# Reshaping a nanobody against Lmo1110

The target is the Lmo1110 protein, or possibly one domain of it.

Target sequence: MSGLTAELYELGFNCGIELEIYIQDTGIYTSLIIEGFRKGVDEPYQYDFYKQTFYPHYPNKVTVYGEHLRPSQLIERVERYFINRKKYMSERRNNT

Starting nanobody, numbered sequentially along the chain: EVQLVESGGGLVQAGGSLRLSCVASGITLRFKDMAWYRQPPGNERDWVATIFFSNANYADSVKGRFTVSRDNAKNTLYLQMNSLEPEDTATYYCWDTKREIWGQGTLVTVSS

Modelled complex:
Amino acid sequence: MSGLTAELYELGFNCGIELEIYIQDTGIYTSLIIEGFRKGVDEPYQYDFYKQTFYPHYPNKVTVYGEHLRPSQLIERVERYFINRKKYMSERRNNT
Amino acid sequence: EVQLVESGGGLVQAGGSLRLSCVASGITLRFKDMAWYRQPPGNERDWVATIFFSNANYADSVKGRFTVSRDNAKNTLYLQMNSLEPEDTATYYCWDTKREIWGQGTLVTVSS
């Protein structure tokens, strides 16, 4: 589990609560959130990965990228997010 | 199972104050995107306020009068409502933005 925090740190996340909350601000209005949860003290953690978008004067928006992920599945999903984001940003630049 | 339970509603005269509570179970509220909505009689639910980390955001109709906060130790979200007006009459709901979960609601009635 300390290995998970180190891997998420390498992916640009800060730890809010060890094993339970990791965050990365990705823009003035956007944050990536990783939430860990477990059904009981002796149960393994599972993770949700989503984006929270702040809109001044309006309710916030959430876009879910993955739910109930085991740590290895979480890391794979986060890495895919950044690969796809990099491709999207490159395509926008080429098309402008 | 995640549950949100609102309380603190009641009858209050215009100009008065109330504090609503939303106690969460099955989820830790700290750092989470939580909101208050309200449904006036015969109307749709309207957004009131959101809290995310230490940041709060408000609908224009309540700004300056209402304050959202949370007590992480009690796992409780609050809505402090001051300078209440009859148009604030509604059932108030606690909302978890990511999970899209509503509480049961607490009725606030503001009399003139």

All structures and binding effects described here come from calculation rather than experiment.

## 1. T50R and F52L

The first variant pairs T50R with F52L in CDR2 and is a far poorer predicted binder than the starting design. The binder's Phe52 rested against the target's Ile23, Ile33 and Gln52, while its Thr50 only grazed the target's Pro59 and Asn60. The variant cannot be placed reliably on the target. Losing the ring or crowding in a long arginine could each be responsible, and both swaps are dropped.

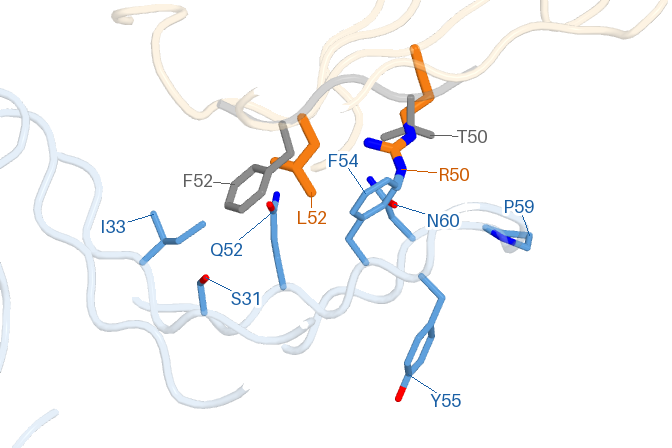
F52L and T50R, with old side chains in gray, new ones in orange and target residues, including Ile33, Gln52 and Asn60, in blue. The close-ups each come from a single predicted structure, whose polar contacts are dashed; the text follows the consensus of the predictions, so the two can differ.

## 2. F53K

With F53K in CDR2, predicted affinity increases. Lysine keeps the phenylalanine's contact with the target's Ile23 and adds a salt bridge to the target's Asp25. It probably suits this spot because its hydrocarbon stem can lie on a nonpolar surface while its charged tip reaches the acid. Although the binder's Asn57 loses a hydrogen bond to the backbone of the target's His57, this variant becomes the working design.

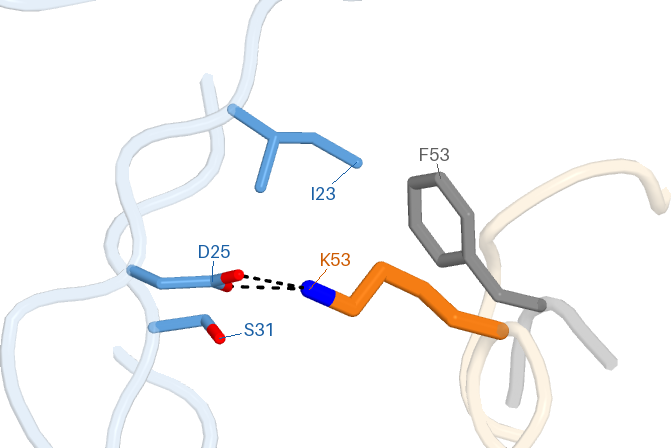
F53K beside the target's Ile23, Asp25 and Ser31.

## 3. F31Y and N55K

Combining F31Y in CDR1 with N55K in CDR2 gives a variant that outperforms the working design in silico. Tyrosine stays on the target's Gly16 and Ile21, trading Ile23 for Ile17. The binder's Asn55 had no lasting contact, whereas the longer lysine reaches the target's Phe54. Either swap may supply the gain, and both are carried forward.

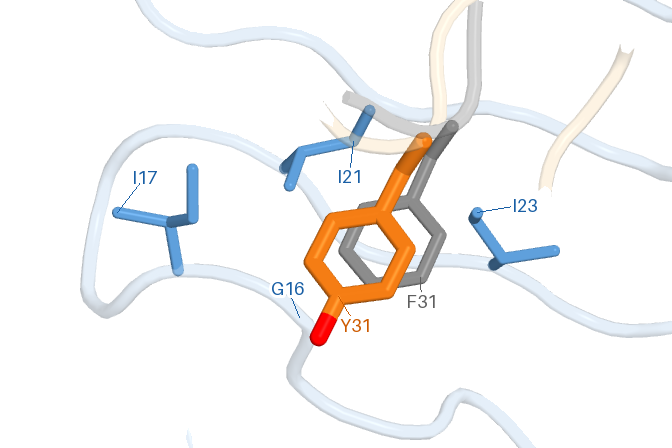
F31Y with the target's Gly16, Ile17, Ile21 and Ile23.

## 4. F52W and A56T

The CDR2 swaps F52W and A56T are strongly disfavored by the calculation. Tryptophan keeps the target's Ser31, Ile33 and Gln52 but loses Ile23 and Phe54, which phenylalanine also touches in the working design. The binder's Thr50 also slips off the target's Asn60. Position 56 only brushes the target's Phe54 with either residue, so a poor fit of the larger ring seems the likelier cause. Neither swap is kept.

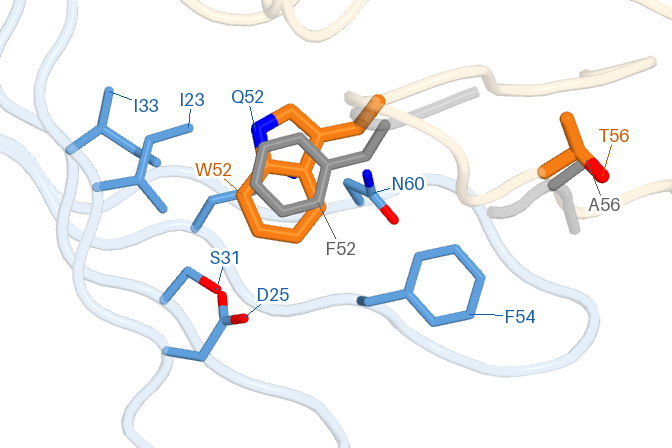
F52W and A56T among target residues including Ile23, Ile33, Gln52 and Phe54.

## 5. R30E and A56T

Pairing A56T with R30E in CDR1 yields a better predicted binder. The binder's Arg30 skimmed the target's Ile21, while glutamate settles against the target's Ile17. Thr56 remains marginal. Elsewhere, the binder's Asn57 regains its bond to the backbone of the target's His57, and its Lys32 loses a salt bridge to the target's Glu35.

These mixed changes offer no clear explanation, but both swaps join the working design. The tolerance of Thr56 here adds to the suspicion that tryptophan caused the previous decline.

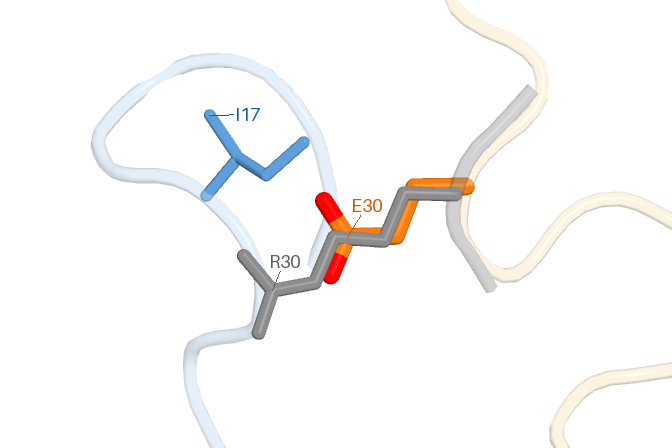
R30E next to the target's Ile17.

## 6. F52Q

Predicted affinity decreases sharply with F52Q alone. The binder's Phe52 lay against the target's Ser31, Ile33 and Gln52. Glutamine holds no stable contact, and the nanobody adopts a different pose. This lone swap isolates the position's importance: a flexible, polar side chain apparently cannot replace the flat, nonpolar ring. Phe52 stays.

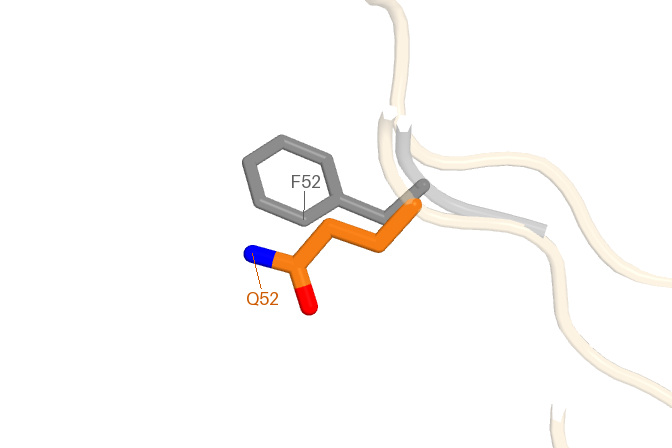
F52Q, with the old binder laid onto the new pose and no target residue near enough to draw.

## 7. M34I and E100Q

M34I in CDR1 and E100Q in CDR3 leave predicted affinity about the same. Neither position engages the target steadily before or after, which may be why reshaping one side chain and neutralizing the other matters so little. The working design is unchanged.

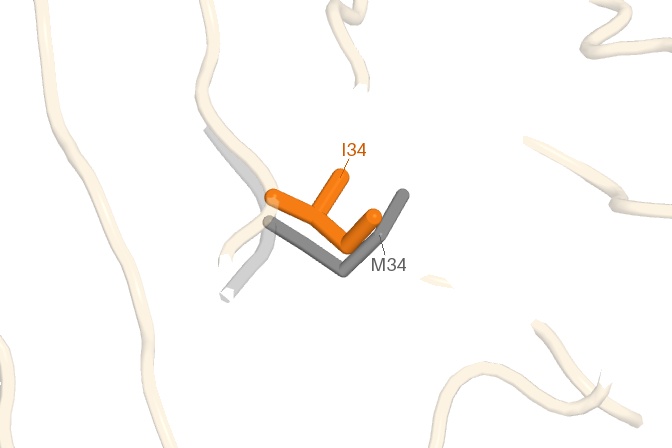
M34I, with no target residue close enough to draw.

## 8. S54N

The CDR2 variant S54N performs on a par with the working design in silico. Although the neighboring binder residues touch the target, neither serine nor asparagine does so consistently. Belonging to a binding loop does not guarantee a part in the interface. Ser54 is retained.

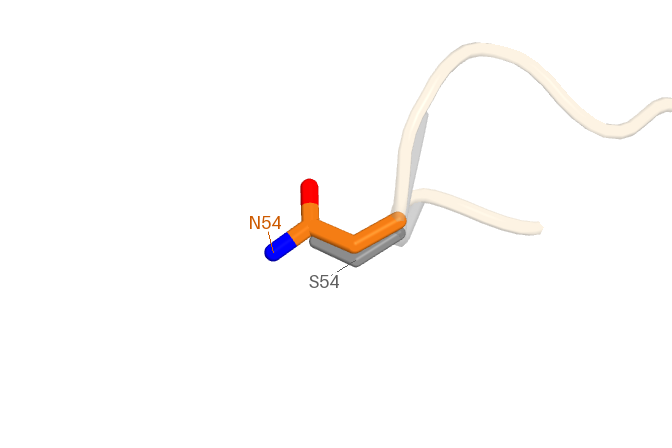
S54N, with no target residue within drawing range.

## 9. T50S and K55R

The calculation favors T50S together with K55R, both in CDR2. In the working design, Lys55 lies on the target's Phe54 and hydrogen-bonds to the backbone of the target's Ile28, and arginine preserves both interactions. Serine touches the target's Asn60 more lightly than threonine did, while the binder's Asn57 gains a hydrogen bond to that residue.

Removing a methyl group may let the loop settle, or arginine's broad, flat tip may suit the aromatic surface better. Their effects cannot be separated, and both swaps are adopted.

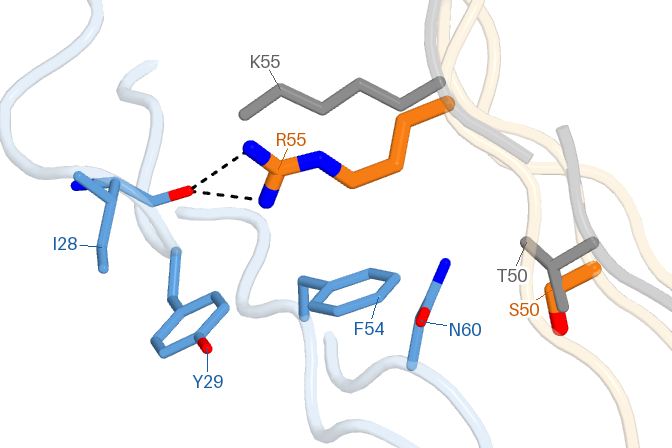
K55R and T50S with the target's Ile28, Tyr29, Phe54 and Asn60.

## 10. D33L and F52T

A variant carrying D33L in CDR1 and F52T in CDR2 underperforms heavily in silico, with no dependable pose. The binder's Asp33 hydrogen-bonded to the target's Gln52 and Asn60, which a leucine side chain cannot do. Threonine offers little of the surface that the binder's Phe52 laid on the target's Ile33. Losing that ring might suffice, so the cost of D33L itself is uncertain. Both are discarded.

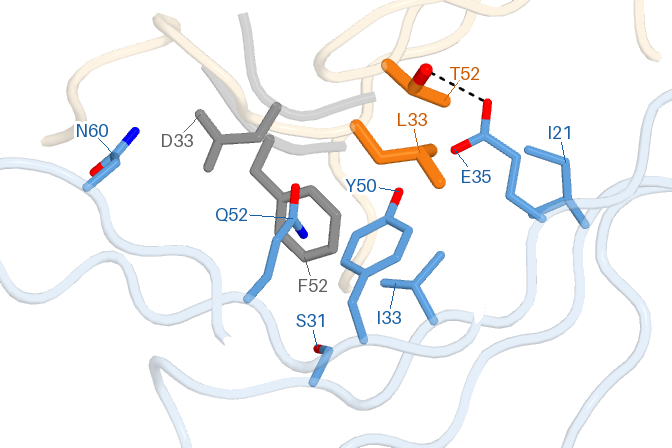
D33L and F52T near target residues including Ile33, Gln52 and Asn60.

## 11. S50F and N57K

Introducing S50F and N57K into CDR2 makes a much poorer predicted binder, and its placement becomes uncertain. The binder's Asn57 touched the target's Phe54 and hydrogen-bonded to Asn60 and to the backbone of Tyr55, His57 and Tyr58. A compact amide both donates and accepts hydrogen bonds, whereas lysine is longer and only donates. Phenylalanine may also crowd the spot where serine just reached the target's Asn60. Neither swap is kept.

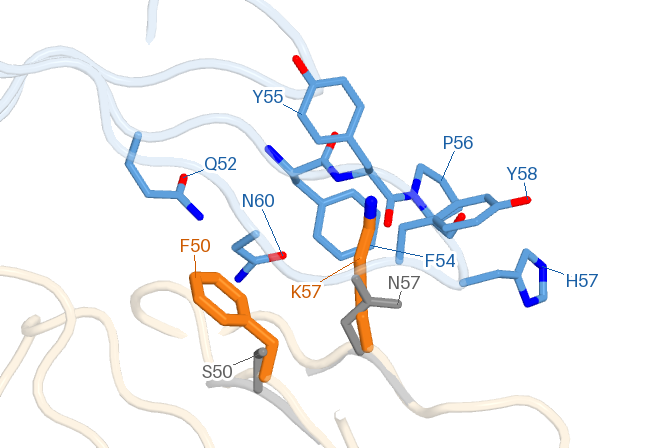
N57K and S50F, laid onto the earlier pose, beside target residues including Tyr55, His57, Tyr58 and Asn60.

## 12. Y31G and K53D

Y31G in CDR1 and K53D in CDR2 bring a large decrease in predicted affinity. The binder's Tyr31 covered the target's Gly16, Ile17, Ile21 and Ile23, but glycine scarcely reaches Ile21. Aspartate gives up Lys53's contact with the target's Ile23 and its salt bridge to Asp25, which a negative charge would tend to repel.

The binder's Arg55 now pairs with the target's Asp25 and releases the Ile28 backbone, but this evidently does not compensate. Either swap could account for the decline, and both are dropped.

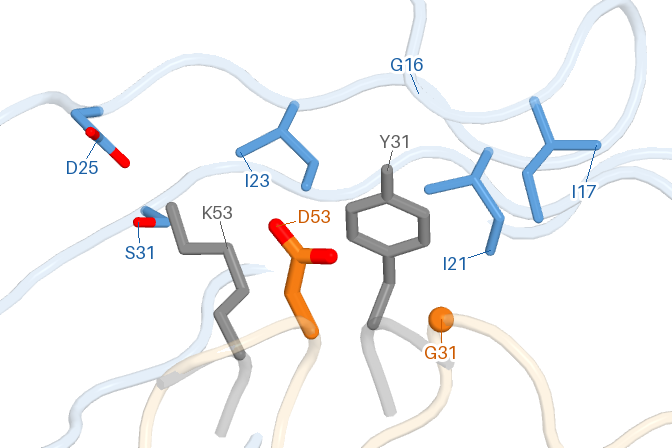
Y31G and K53D with target residues including Ile17, Ile21, Ile23 and Asp25.

## 13. F52L and K98W

F52L returns with K98W in CDR3, and the calculation strongly disfavors the pair, finding no trustworthy pose. The binder's Lys98 lay along the target's Tyr50 and Val62 and formed salt bridges with Asp48 and Glu67. Tryptophan brings bulk but no charge for those acids. Since the binder's Phe52 is also lost, the blame cannot be assigned. The working design stands.

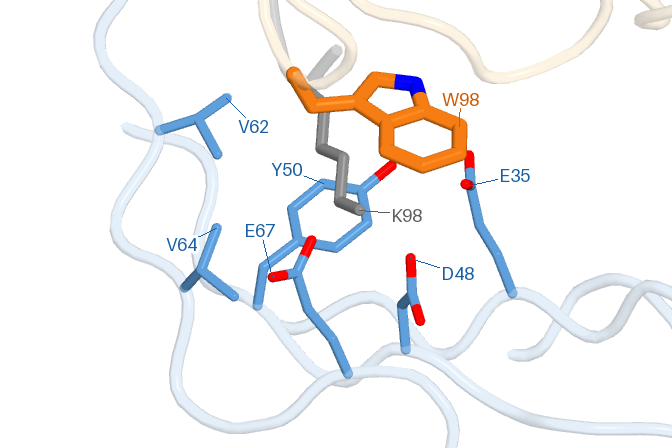
K98W, laid onto the earlier pose, with target residues including Asp48, Tyr50, Val62 and Glu67.

## 14. K32W and K98L

With K32W in CDR1 and K98L in CDR3, the nanobody is a far poorer predicted binder and has no well-defined position on the target. The binder's Lys32 touched the target's Glu35, and its Lys98 paired with Asp48 and Glu67. Both swaps put nonpolar groups where positive charges faced acids, a plausible reason for the decline. Both lysines stay.

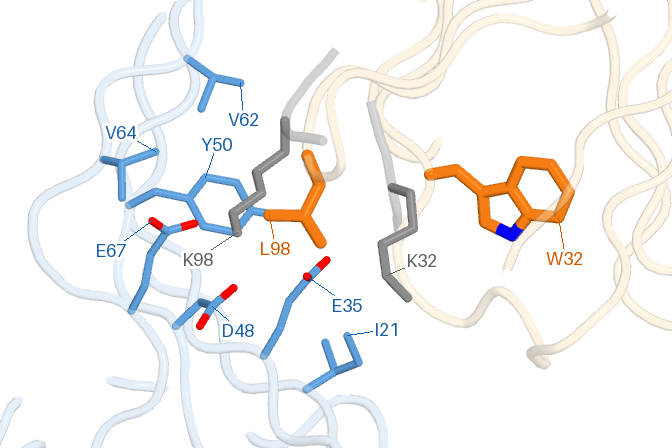
K98L and K32W, laid onto the earlier pose, near target residues including Glu35, Asp48 and Glu67.

## 15. R55S and K98L

K98L combined with R55S in CDR2 also underperforms by a wide margin in silico. Here the contacts can be read. Leucine keeps the target's Tyr50 but loses Val62 and the salt bridges to Asp48 and Glu67. Serine still touches the target's Phe54 but lacks arginine's bond to the Ile28 backbone.

Every variant lacking Lys98 fares much worse, which suggests that its charge matters, though it is never swapped alone. Neither swap is adopted.

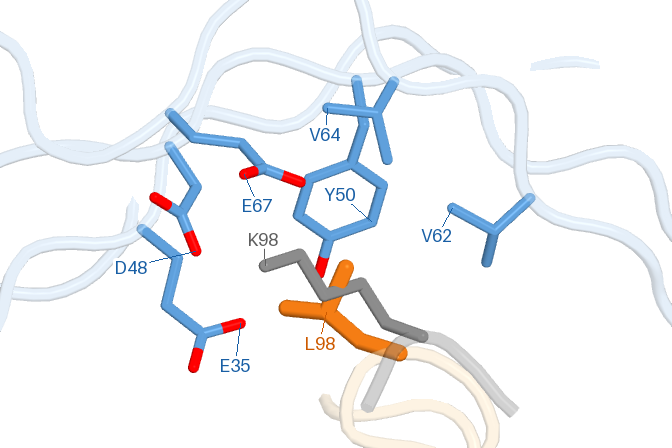
K98L among target residues including Asp48, Tyr50, Val62 and Glu67.

## 16. K32N and N57Y

Predicted affinity decreases steeply with K32N in CDR1 and N57Y in CDR2, and no convincing pose emerges. Asparagine removes the binder's positive charge beside the target's Glu35. Tyrosine is probably too large to reproduce the hydrogen bonds from the binder's Asn57 to the target's loop at Tyr55 to Asn60. Either loss may dominate, and both swaps are set aside.

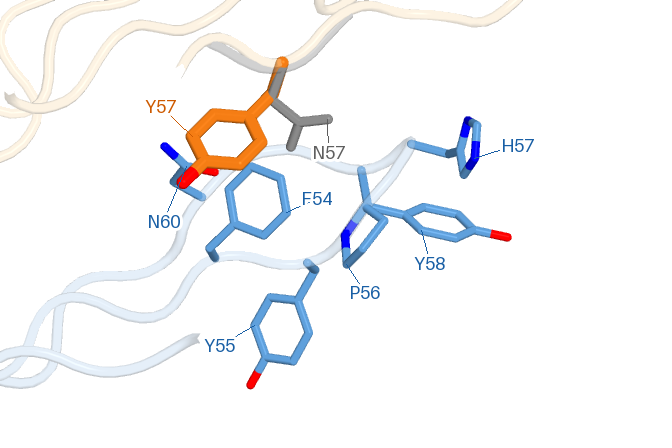
N57Y, laid onto the earlier pose, beside target residues including Tyr55, His57, Tyr58 and Asn60.

## 17. The final design and what the target wants

The best design is variant 9, a far better predicted binder than the start, with a confidently modelled interface. It carries R30E, F31Y, T50S, F53K, N55R and A56T.

Final sequence: EVQLVESGGGLVQAGGSLRLSCVASGITLEYKDMAWYRQPPGNERDWVASIFKSRTNYADSVKGRFTVSRDNAKNTLYLQMNSLEPEDTATYYCWDTKREIWGQGTLVTVSS

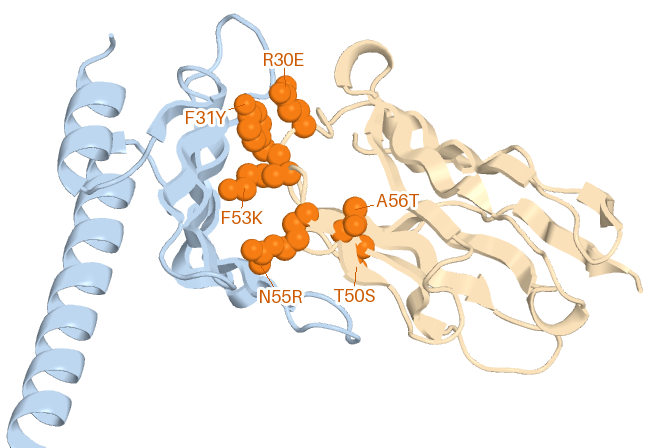
The whole final complex, with the target in pale blue, the binder in pale orange and side chains that differ from the start as orange spheres.

The predictions favor aromatic rings on the target's nonpolar strand surface: binder Tyr31 over Gly16, Ile17, Ile21 and Ile23, and binder Phe52 against Ser31, Ile33 and Gln52. No variant replacing Phe52 holds up, even with another aromatic residue.

They also favor long, positive side chains facing the target's acids. The binder's Lys53 meets Asp25, the only gain traced to a single swap. Its Lys98 meets Asp48 and Glu67, and its Lys32 and Arg99 sit at Glu35. Its Arg55 uses a similar reach to span the target's Phe54 and Ile28 backbone.

Compact polar residues appear to suit the target's stretch from Gln52 to Asn60, where the binder's Asp33 and Asn57 supply hydrogen bonds and a small Ser50 fits alongside. The binder's Trp47, Asp60 and Thr97 also make contact but, like Arg99, are untested.

With the caution that most swaps come in pairs, the predictions argue against stripping the rings at binder positions 31 and 52, adding bulk at 50 or 57, making 33 nonpolar, and removing positive charge opposite the target's acids.